# Minibinder variants against a gammaproteobacterial GNAT domain protein

The target was an acetyltransferase (GNAT) domain-containing protein from Gammaproteobacteria.

Target sequence: MKIFEADETYLMALNTFYLVQGYHSDWGKKERAFIATDNNQIVGAVKIELNYGVSVLRGMYISKKYQSNGLGTAFIKHIEPILNQTVSYCMPFSHLRDFYSQIGFKVVNPESYPAFLAKRYYGYESKGYKVIAMYRENTT

Starting binder sequence: QLSEKEIDKLLKELIKEFKETFKKFMAYYFKYRKSMTKLQFEDWINNLKELFENFKDNYKEIKKGKKLDPFFRKDIP

Structure prediction before any mutation:
Amino acid sequence: MKIFEADETYLMALNTFYLVQGYHSDWGKKERAFIATDNNQIVGAVKIELNYGVSVLRGMYISKKYQSNGLGTAFIKHIEPILNQTVSYCMPFSHLRDFYSQIGFKVVNPESYPAFLAKRYYGYESKGYKVIAMYRENTT
Amino acid sequence: QLSEKEIDKLLKELIKEFKETFKKFMAYYFKYRKSMTKLQFEDWINNLKELFENFKDNYKEIKKGKKLDPFFRKDIP
């Protein structure tokens, strides 16, 4: 099982994978996508949105039957060098705090976010999502 | 434990979400049907099966009336 960056030939497969996971945000033009496959089927994915000079880690999903197999850790380790190039943010569900801390994300006050991300955070909160705001320094 | 009223509300929400997701899922099929490879079609079929299995599993859990968070947030920013 390999983790690699998806090119556009995976566009349909990635978007349908996300729909099955309950994630309704299509792969966007400002986003790089990284996938894992088994028998030509996507079993895990994550996206990095590059916007306003910062990185936003988004859309981290692993197929239910592949969860607890270390694939999530493999994904964040694979993308860590890419995240090193900028300041990075993520807004995971609160139970995932320790998972993202593995690569240096720290919990911060959402008021410290750039305006477009602070707005996004409060939008999720208003929908009843139990998310936390996390921040990662660049290391270049 | 959920009441019958709470169960009915959650089932209606589940069915509504499933219908919206299924419509998007079919839209991807029609968008790509003329360019789709055999492997891409097989992938789409397998994802369709998983979509129905997820719906069936969630429906059963809600019918049992167990006090769960059946709408666990899957939209991670």
């Amino acid at each position: 099982m390999k983790i690699f960056e998806a090119d556009e030939t995976y566009l349909m497969a990635l978007n349908t994978f996300y729909l099955v996971q309950g994630y309704h945000s299509d792969w966007g033009k400002k986003e790089r996508a990284f996938i894992a496959t088994d028998n030509n089927q996507i079993v895990g994915a994550v996206k990095i949105e590059l916007n306003y000079g910062v990185s936003v880690l988004r859309g981290m999903y692993i197929s239910k039957k592949y969860q607890s197999n270390g694939l999530g850790t493999a994904f964040i380790k694979h993308i860590e060098p890419i995240l090193n190039q900028t300041v990075s943010y993520c807004m995971p569900f609160s139970h995932l705090r320790d998972f993202y801390s593995q690569i240096g994300f720290k919990v911060v006050n959402p008021e410290s976010y750039p305006a477009f991300l602070a707005k996004r955070y409060y939008g999720y909160e208003s929908k009843g999502y139990k998310v936390i705001a996390m921040y990662r320094e660049n290391t270049t | 434990q959920l009441s019958e009223k709470e169960i009915d509300k959650l089932l209606k929400e589940l069915i509504k979400e499933f219908k919206e997701t299924f419509k998007k899922f079919m839209a991807y099929y029609f968008k790509y049907r003329k360019s789709m490879t055999k492997l891409q079609f097989e992938d789409w079929i397998n994802n369709l099966k998983e979509l129905f299995e997820n719906f069936k599993d969630n429906y059963k859990e809600i019918k049992k009336g167990k006090k769960l968070d059946p709408f666990f947030r899957k939209d991670i920013p």

All structures and binding effects described here were computed and would need to be confirmed by experiment.

## 1. R73E and K74L

With R73E and K74L in place, the binder was predicted to match the parent (the best design so far, here the starting binder). In the binder's C-terminal loop, K74 had rested against target Q21, G22 and Y61, with a backbone hydrogen bond to Y61. L74 only grazed target M60 and Y61, and position 73 stayed peripheral despite the charge reversal. The pose shifted and other contacts were lost, so the contacts did not explain the tie. The parent was kept.

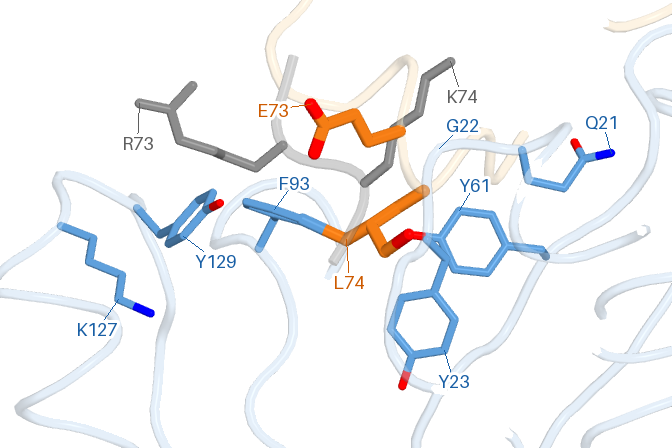
K74L and R73E near target Q21, Y61 and F93, with old side chains gray, new ones orange and target residues blue. Each close-up shows one of several predicted models, with close polar atoms joined by dashes; the discussion ignores those that don't recur across predictions.

## 2. N46L, R73V and D75I

For the N46L/R73V/D75I variant, binding was expected to be on par with the parent's. In helix 2, L46 still touched target Q41 but could not form the asparagine's hydrogen bond, while V73 remained marginal. I75 traded the aspartate's contacts with target Y23 and Y61 for target M60, L96 and Y100. The new hydrophobic packing may have offset the lost hydrogen bonds, and the edits were not retained.

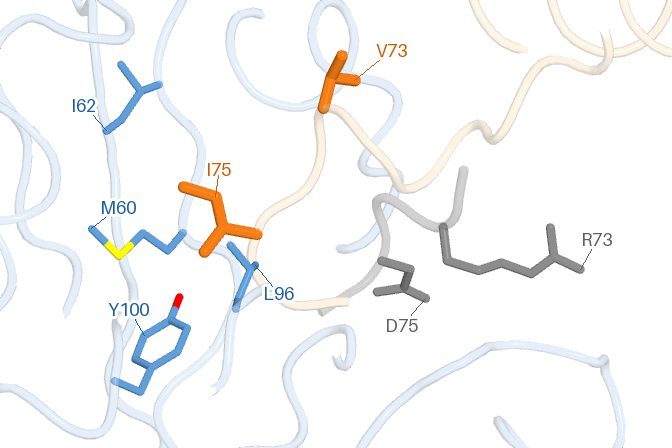
D75I and R73V near target M60, L96 and Y100, with the old binder laid onto the new pose.

## 3. Y29R and R73N

In predicted binding, the Y29R/R73N variant was impaired. Y29 in helix 1 had only brushed target M12, and R29 made no steady contact; position 73 was peripheral before and after. Elsewhere, binder Q40 and N54 lost their hydrogen bonds to the target backbone at T9 and V20. Any harm therefore seemed indirect, and the parent stood.

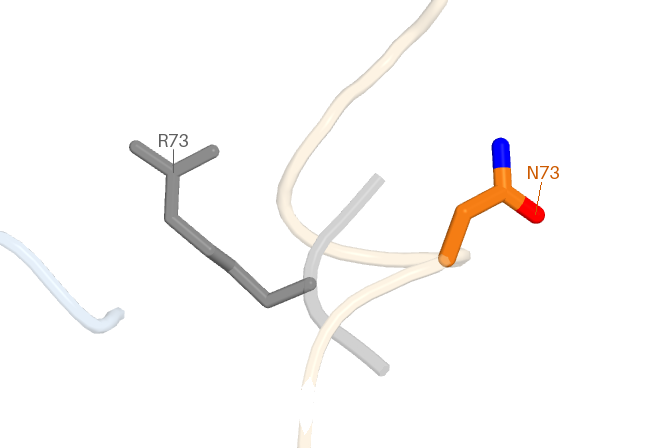
R73N, with the old binder laid onto the new pose and no target residue close enough to be drawn.

## 4. M36V, R73Y and D75I

The M36V/R73Y/D75I variant showed reduced binding in the prediction. V36, in the loop between the helices, preserved the methionine's contact with target M12, and Y73 hardly engaged the target. I75 lay against target M60 and kept the backbone hydrogen bond to target Y61. Some packing was gained, but binder N46 and K74 lost hydrogen bonds and P77 left target M91. No single edit could be blamed, and all were dropped.

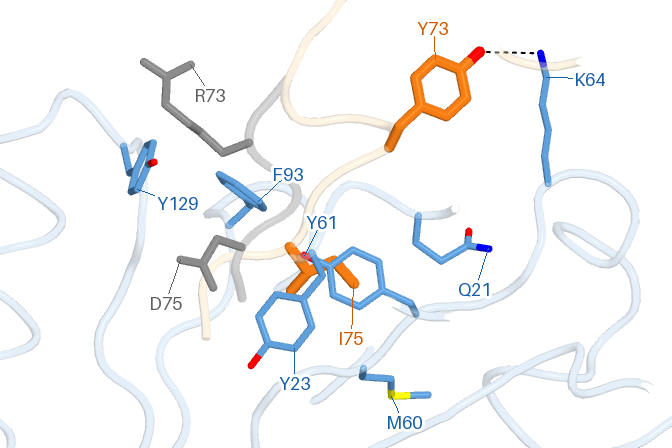
D75I and R73Y near target Q21, Y23, M60 and Y61.

## 5. N47S and E50F

With N47S and E50F in place, the modelled binder underperformed the parent. N47 and E50 in helix 2 had both leaned on target V20, whereas the shorter serine and the bulky phenylalanine only skimmed it. Binder K74 also lost its hold on target Y61. Fit around V20 apparently mattered more than added hydrophobicity, and the parent was kept.

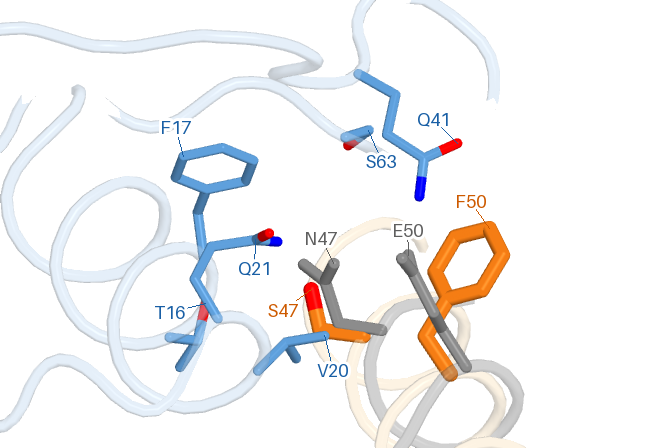
N47S and E50F near target T16, V20 and Q41.

## 6. T21S and Y28I

For the T21S/Y28I variant, binding was expected to be stronger than the parent's. In helix 1, S21 kept the threonine's hydrogen bond to target H24 but no longer touched target L19. Y28 had lain across target N15, T16 and L19 and hydrogen-bonded to target D26; I28 instead met target M12, N15 and T16. Binder E20 gained contact with target H24, while binder N46 left target Q41. A compact aliphatic side chain may have suited the target helix better, although neither edit was isolated. This variant became the parent.

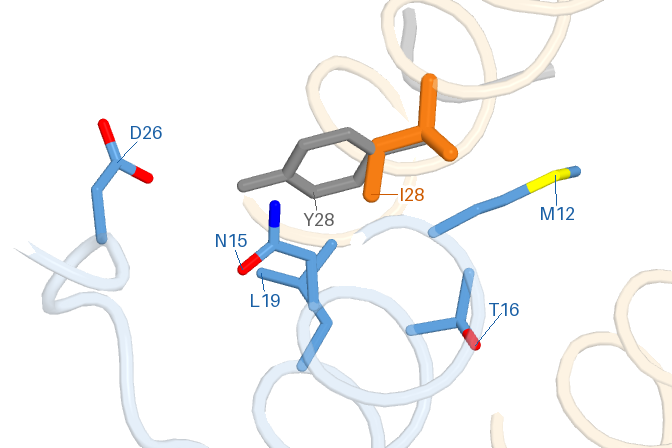
Y28I near target M12, N15, T16, L19 and D26.

## 7. I28Q and K74Y

Predicted binding of the I28Q/K74Y variant was impaired. The polar Q28 made only glancing contact where isoleucine had sat against target M12, N15 and T16. Y74 moved from target Y61 and F93 to target M60, I62 and F99, with a backbone hydrogen bond to target Y100. New hydrogen bonds also appeared elsewhere, so looser packing at position 28 plausibly outweighed these gains. Neither edit was retained.

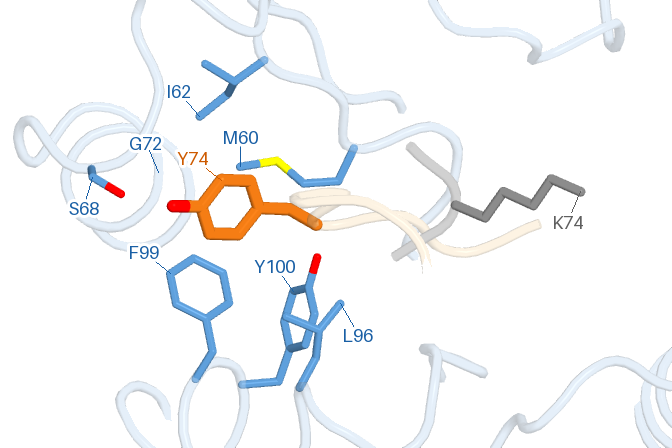
K74Y near target M60, I62, F99 and Y100, with the old binder laid onto the new pose.

## 8. Q40L and I76R

The Q40L/I76R variant showed reduced computed binding. Position 40 in helix 2 touched the target only lightly with either residue. In the C-terminal loop, I76 had nestled among target R58, M60, P92 and Y100; R76 instead met target F93 and formed a backbone hydrogen bond to target Y61. A long, charged side chain was probably ill suited to the largely hydrophobic site that isoleucine had filled. The parent stood.

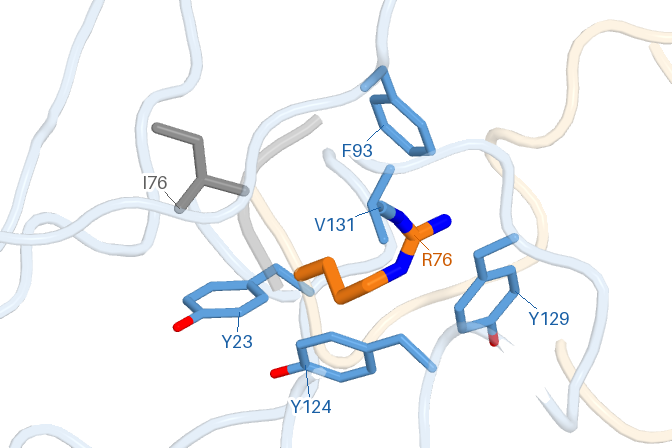
I76R near target Y23, F93 and Y124, with the old binder laid onto the new pose.

## 9. K24S, D43S and L51M

With K24S, D43S and L51M in place, the binder was predicted to fall far short of the parent. S24 in helix 1 still touched target L19 but lost the lysine's hydrogen bond to target H24. In helix 2, S43 kept a hydrogen bond to target Q41, and position 51 remained in light contact with target V20. Binder E20 also left target H24, and binder I28 slid from target T16 toward L19. Weaker anchoring of helix 1 was a possible cause, and the edits were discarded.

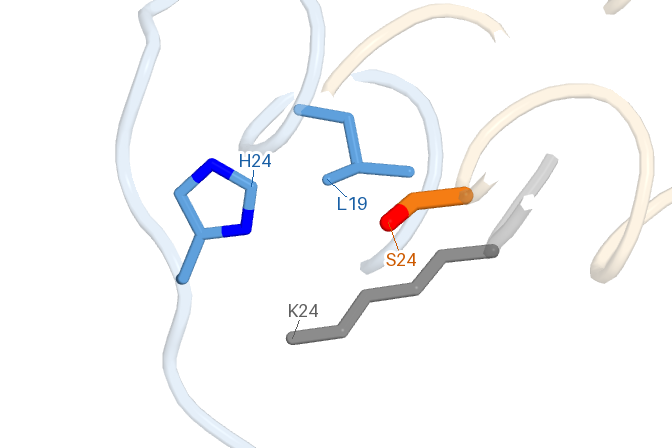
K24S near target L19 and H24.

## 10. F25Y and D75F

For the F25Y/D75F variant, binding was expected to be far weaker than the parent's. F25 in helix 1 had spanned target T16, L19 and V20, and Y25 lost the V20 contact. F75 settled against target Y23 and Y61, where the aspartate had been only loosely engaged. The added hydroxyl at position 25 may have fitted poorly in a mostly nonpolar patch, though a cost from D75F could not be excluded. The parent was kept.

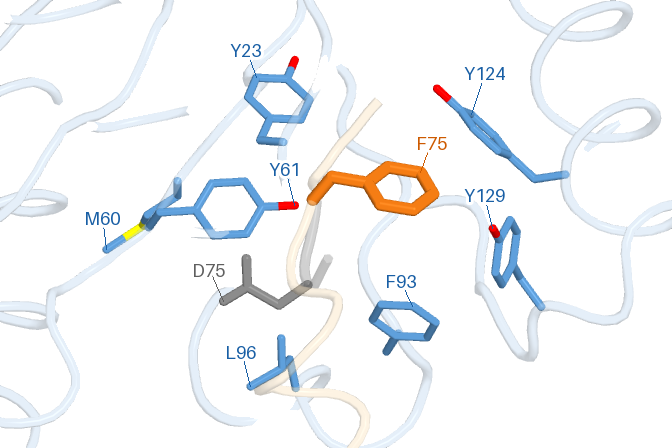
D75F near target Y23, M60, Y61 and F93.

## 11. K24F and F25M

In modelled binding, the K24F/F25M variant was impaired. F24 retained contact with target L19, but its side chain could not hydrogen-bond to target H24. M25 reached target T16 and L19 but not V20. Both losses echoed earlier variants at these positions and either could have contributed, so each remained a suspect. Neither edit was carried forward.

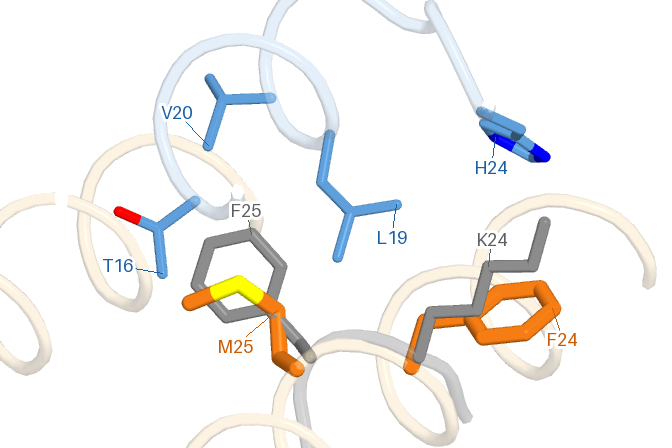
F25M and K24F near target T16, L19, V20 and H24.

## 12. Q40R and R73K

The Q40R/R73K variant showed reduced predicted binding. R40 lay more firmly against target M12 than the glutamine had, and position 73 moved from target Q21 to Y129. Binder D43 and N47 also gained contacts, with target A13 and T16 respectively. These changes did not account for the decline, and the parent stood.

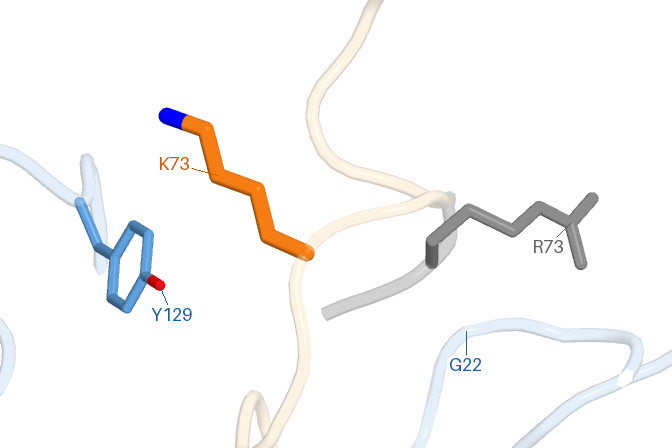
R73K near target G22 and Y129, with the old binder laid onto the new pose.

## 13. D43Q and P77E

With D43Q and P77E in place, the binder was predicted to outperform the parent. D43 had hydrogen-bonded to target Q41; the longer, neutral Q43 rested on target A13 and bonded to the backbone of target N40. The terminal P77 had touched target Y124 and made a backbone hydrogen bond to target Y23. E77 instead formed a salt bridge with target R58, a hydrogen bond to target Y124 and packing against both Y124 and M91. Binder E17, L39 and N46 also gained contacts. Charge pairing and a closer fit of helix 2 may both have helped, and this variant became the parent.

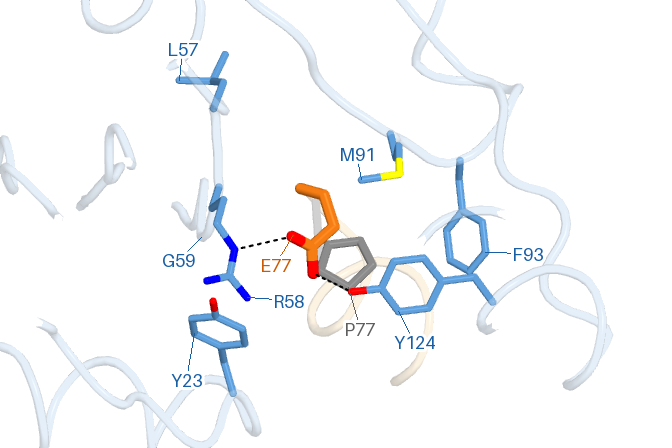
P77E near target Y23, R58, M91 and Y124.

## 14. F25L and E77D

For the F25L/E77D variant, binding was expected to be far weaker than the parent's. L25 retained target T16 but lost L19 and V20. The shorter D77 left target M91, yet kept the salt bridge to target R58 and hydrogen-bonded to target Y23 and Y124. Binder Q40 and N47 lost hydrogen bonds to the target backbone. Because the charge pair survived, loss of the aromatic ring at position 25 was the likelier cause. The edits were discarded.

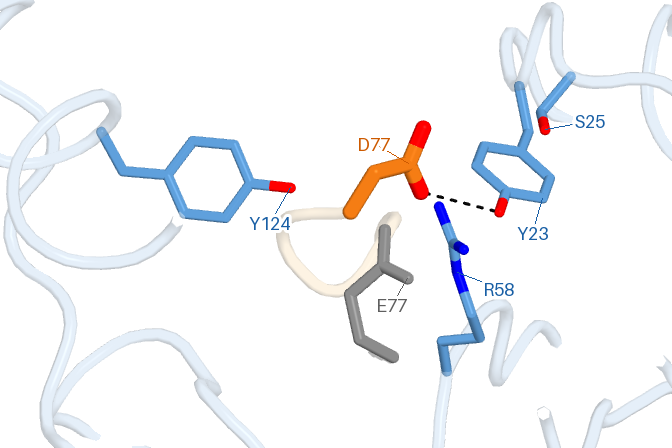
E77D near target Y23, R58 and Y124, with the old binder laid onto the new pose.

## 15. E42G and D75I

Predicted binding of the E42G/D75I variant was essentially unchanged. Position 42 in helix 2 only brushed target Q41 before and after. I75 lost the backbone hydrogen bond to target Y61 and found no steady partner, while binder E77 lost its hydrogen bond to target Y124. These bonds appeared dispensable here, but with no gain the parent was kept.

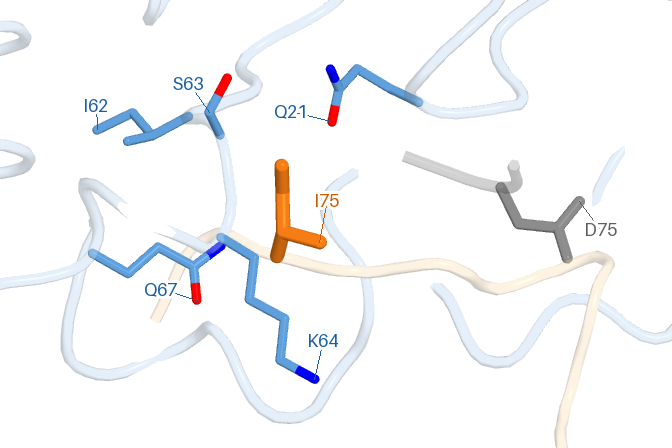
D75I near target Q21, I62, S63 and Q67, with the old binder laid onto the new pose.

## 16. N54S, F71Y and K74Q

The N54S/F71Y/K74Q variant showed improved binding in the prediction. Position 54 in helix 2 still only grazed target V20, and loop position 71 moved its light contact from target Y129 to Q21, G22 and Y61. Q74 exchanged the lysine's backbone hydrogen bond to target Y61 for packing against target Y61 and F93. A neutral amide may have sat well between these rings, but the edits were not separated, and binder N47 and D75 lost contacts. This variant became the parent.

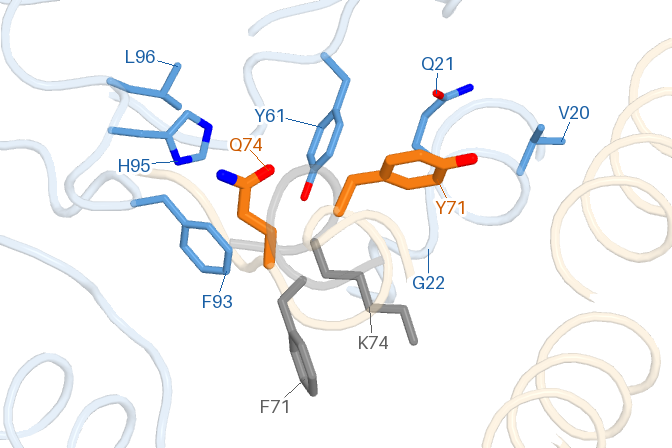
K74Q and F71Y near target Q21, G22, Y61 and F93.

## 17. E20I and D75R

With E20I and D75R in place, the modelled binder underperformed the parent. Position 20 in helix 1 stayed at the fringe of target H24, and position 75 at the fringe of target Y61. Binder Y32 lost contact with target L11, while binder Q40 and N46 gained contacts. The contacts offered no clear explanation, and the parent stood.

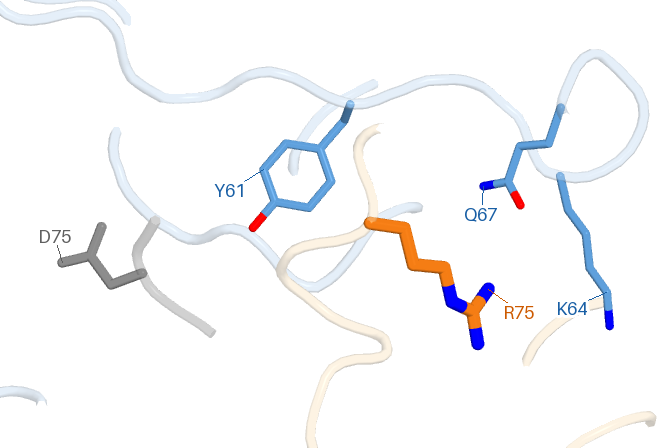
D75R near target Y61, K64 and Q67.

## 18. F25L and D75E

For the F25L/D75E variant, binding was expected to be far weaker than the parent's. L25 again lost target L19 and V20, while E75 remained marginal, now near target Q67. Binder Y32, W44 and N47 lost interactions with target L11, M12 and A13, respectively. The large drop recurred with a different accompanying edit, which pointed to F25L as the probable cause. Neither edit was retained.

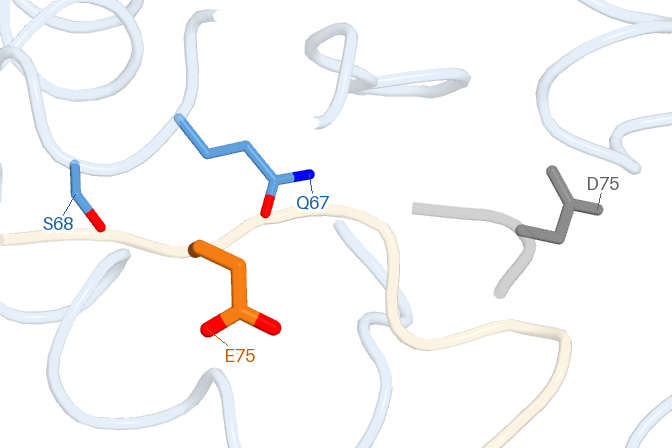
D75E near target Q67 and S68, with the old binder laid onto the new pose.

## Final design and target preferences

The best design was variant 16, carrying T21S, Y28I, D43Q, N54S, F71Y, K74Q and P77E. It was predicted to bind far better than the starting binder, and its interface was modelled with confidence.

Final binder sequence: QLSEKEIDKLLKELIKEFKESFKKFMAIYFKYRKSMTKLQFEQWINNLKELFESFKDNYKEIKKGKKLDPYFRQDIE

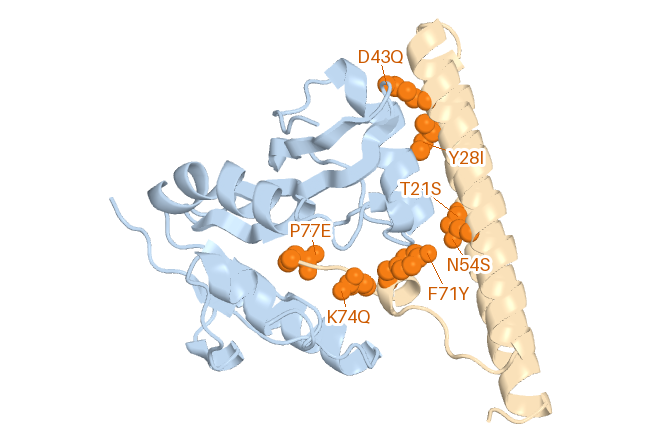
The final complex, with the target pale blue, the binder pale orange and side chains that differ from the start shown as orange spheres.

The predictions favored hydrophobic coverage of the target helix from L11 to V20. Binder F25 spanned target T16, L19 and V20, and a compact I28 met target M12 and T16. Binder Y32, M36 and W44 gathered around target M12, while binder E50 and L51 flanked target V20.

Polar side chains were favored around this core. Binder S21 and K24 hydrogen-bonded to target H24, binder Q40 and Q43 to the target backbone at T9 and N40, and binder N47 to target T16 and the backbone of A13. In the C-terminal loop, the predictions favored a neutral Q74 against target Y61 and F93 and a hydrophobic I76 against target L96. E77 accompanied an improvement, although its salt bridge was not among the final design's main contacts.

The clearest change to avoid was replacing F25, since every such variant lost that position's contact with target V20 and was predicted to bind worse. Variants that removed the lysine at binder position 24, placed glutamine at 28 or arginine at 76, or altered N47 and E50 together were also disfavored, and edits at 73 and 75 never accompanied a gain. Because edits were always combined, these preferences remained inferences.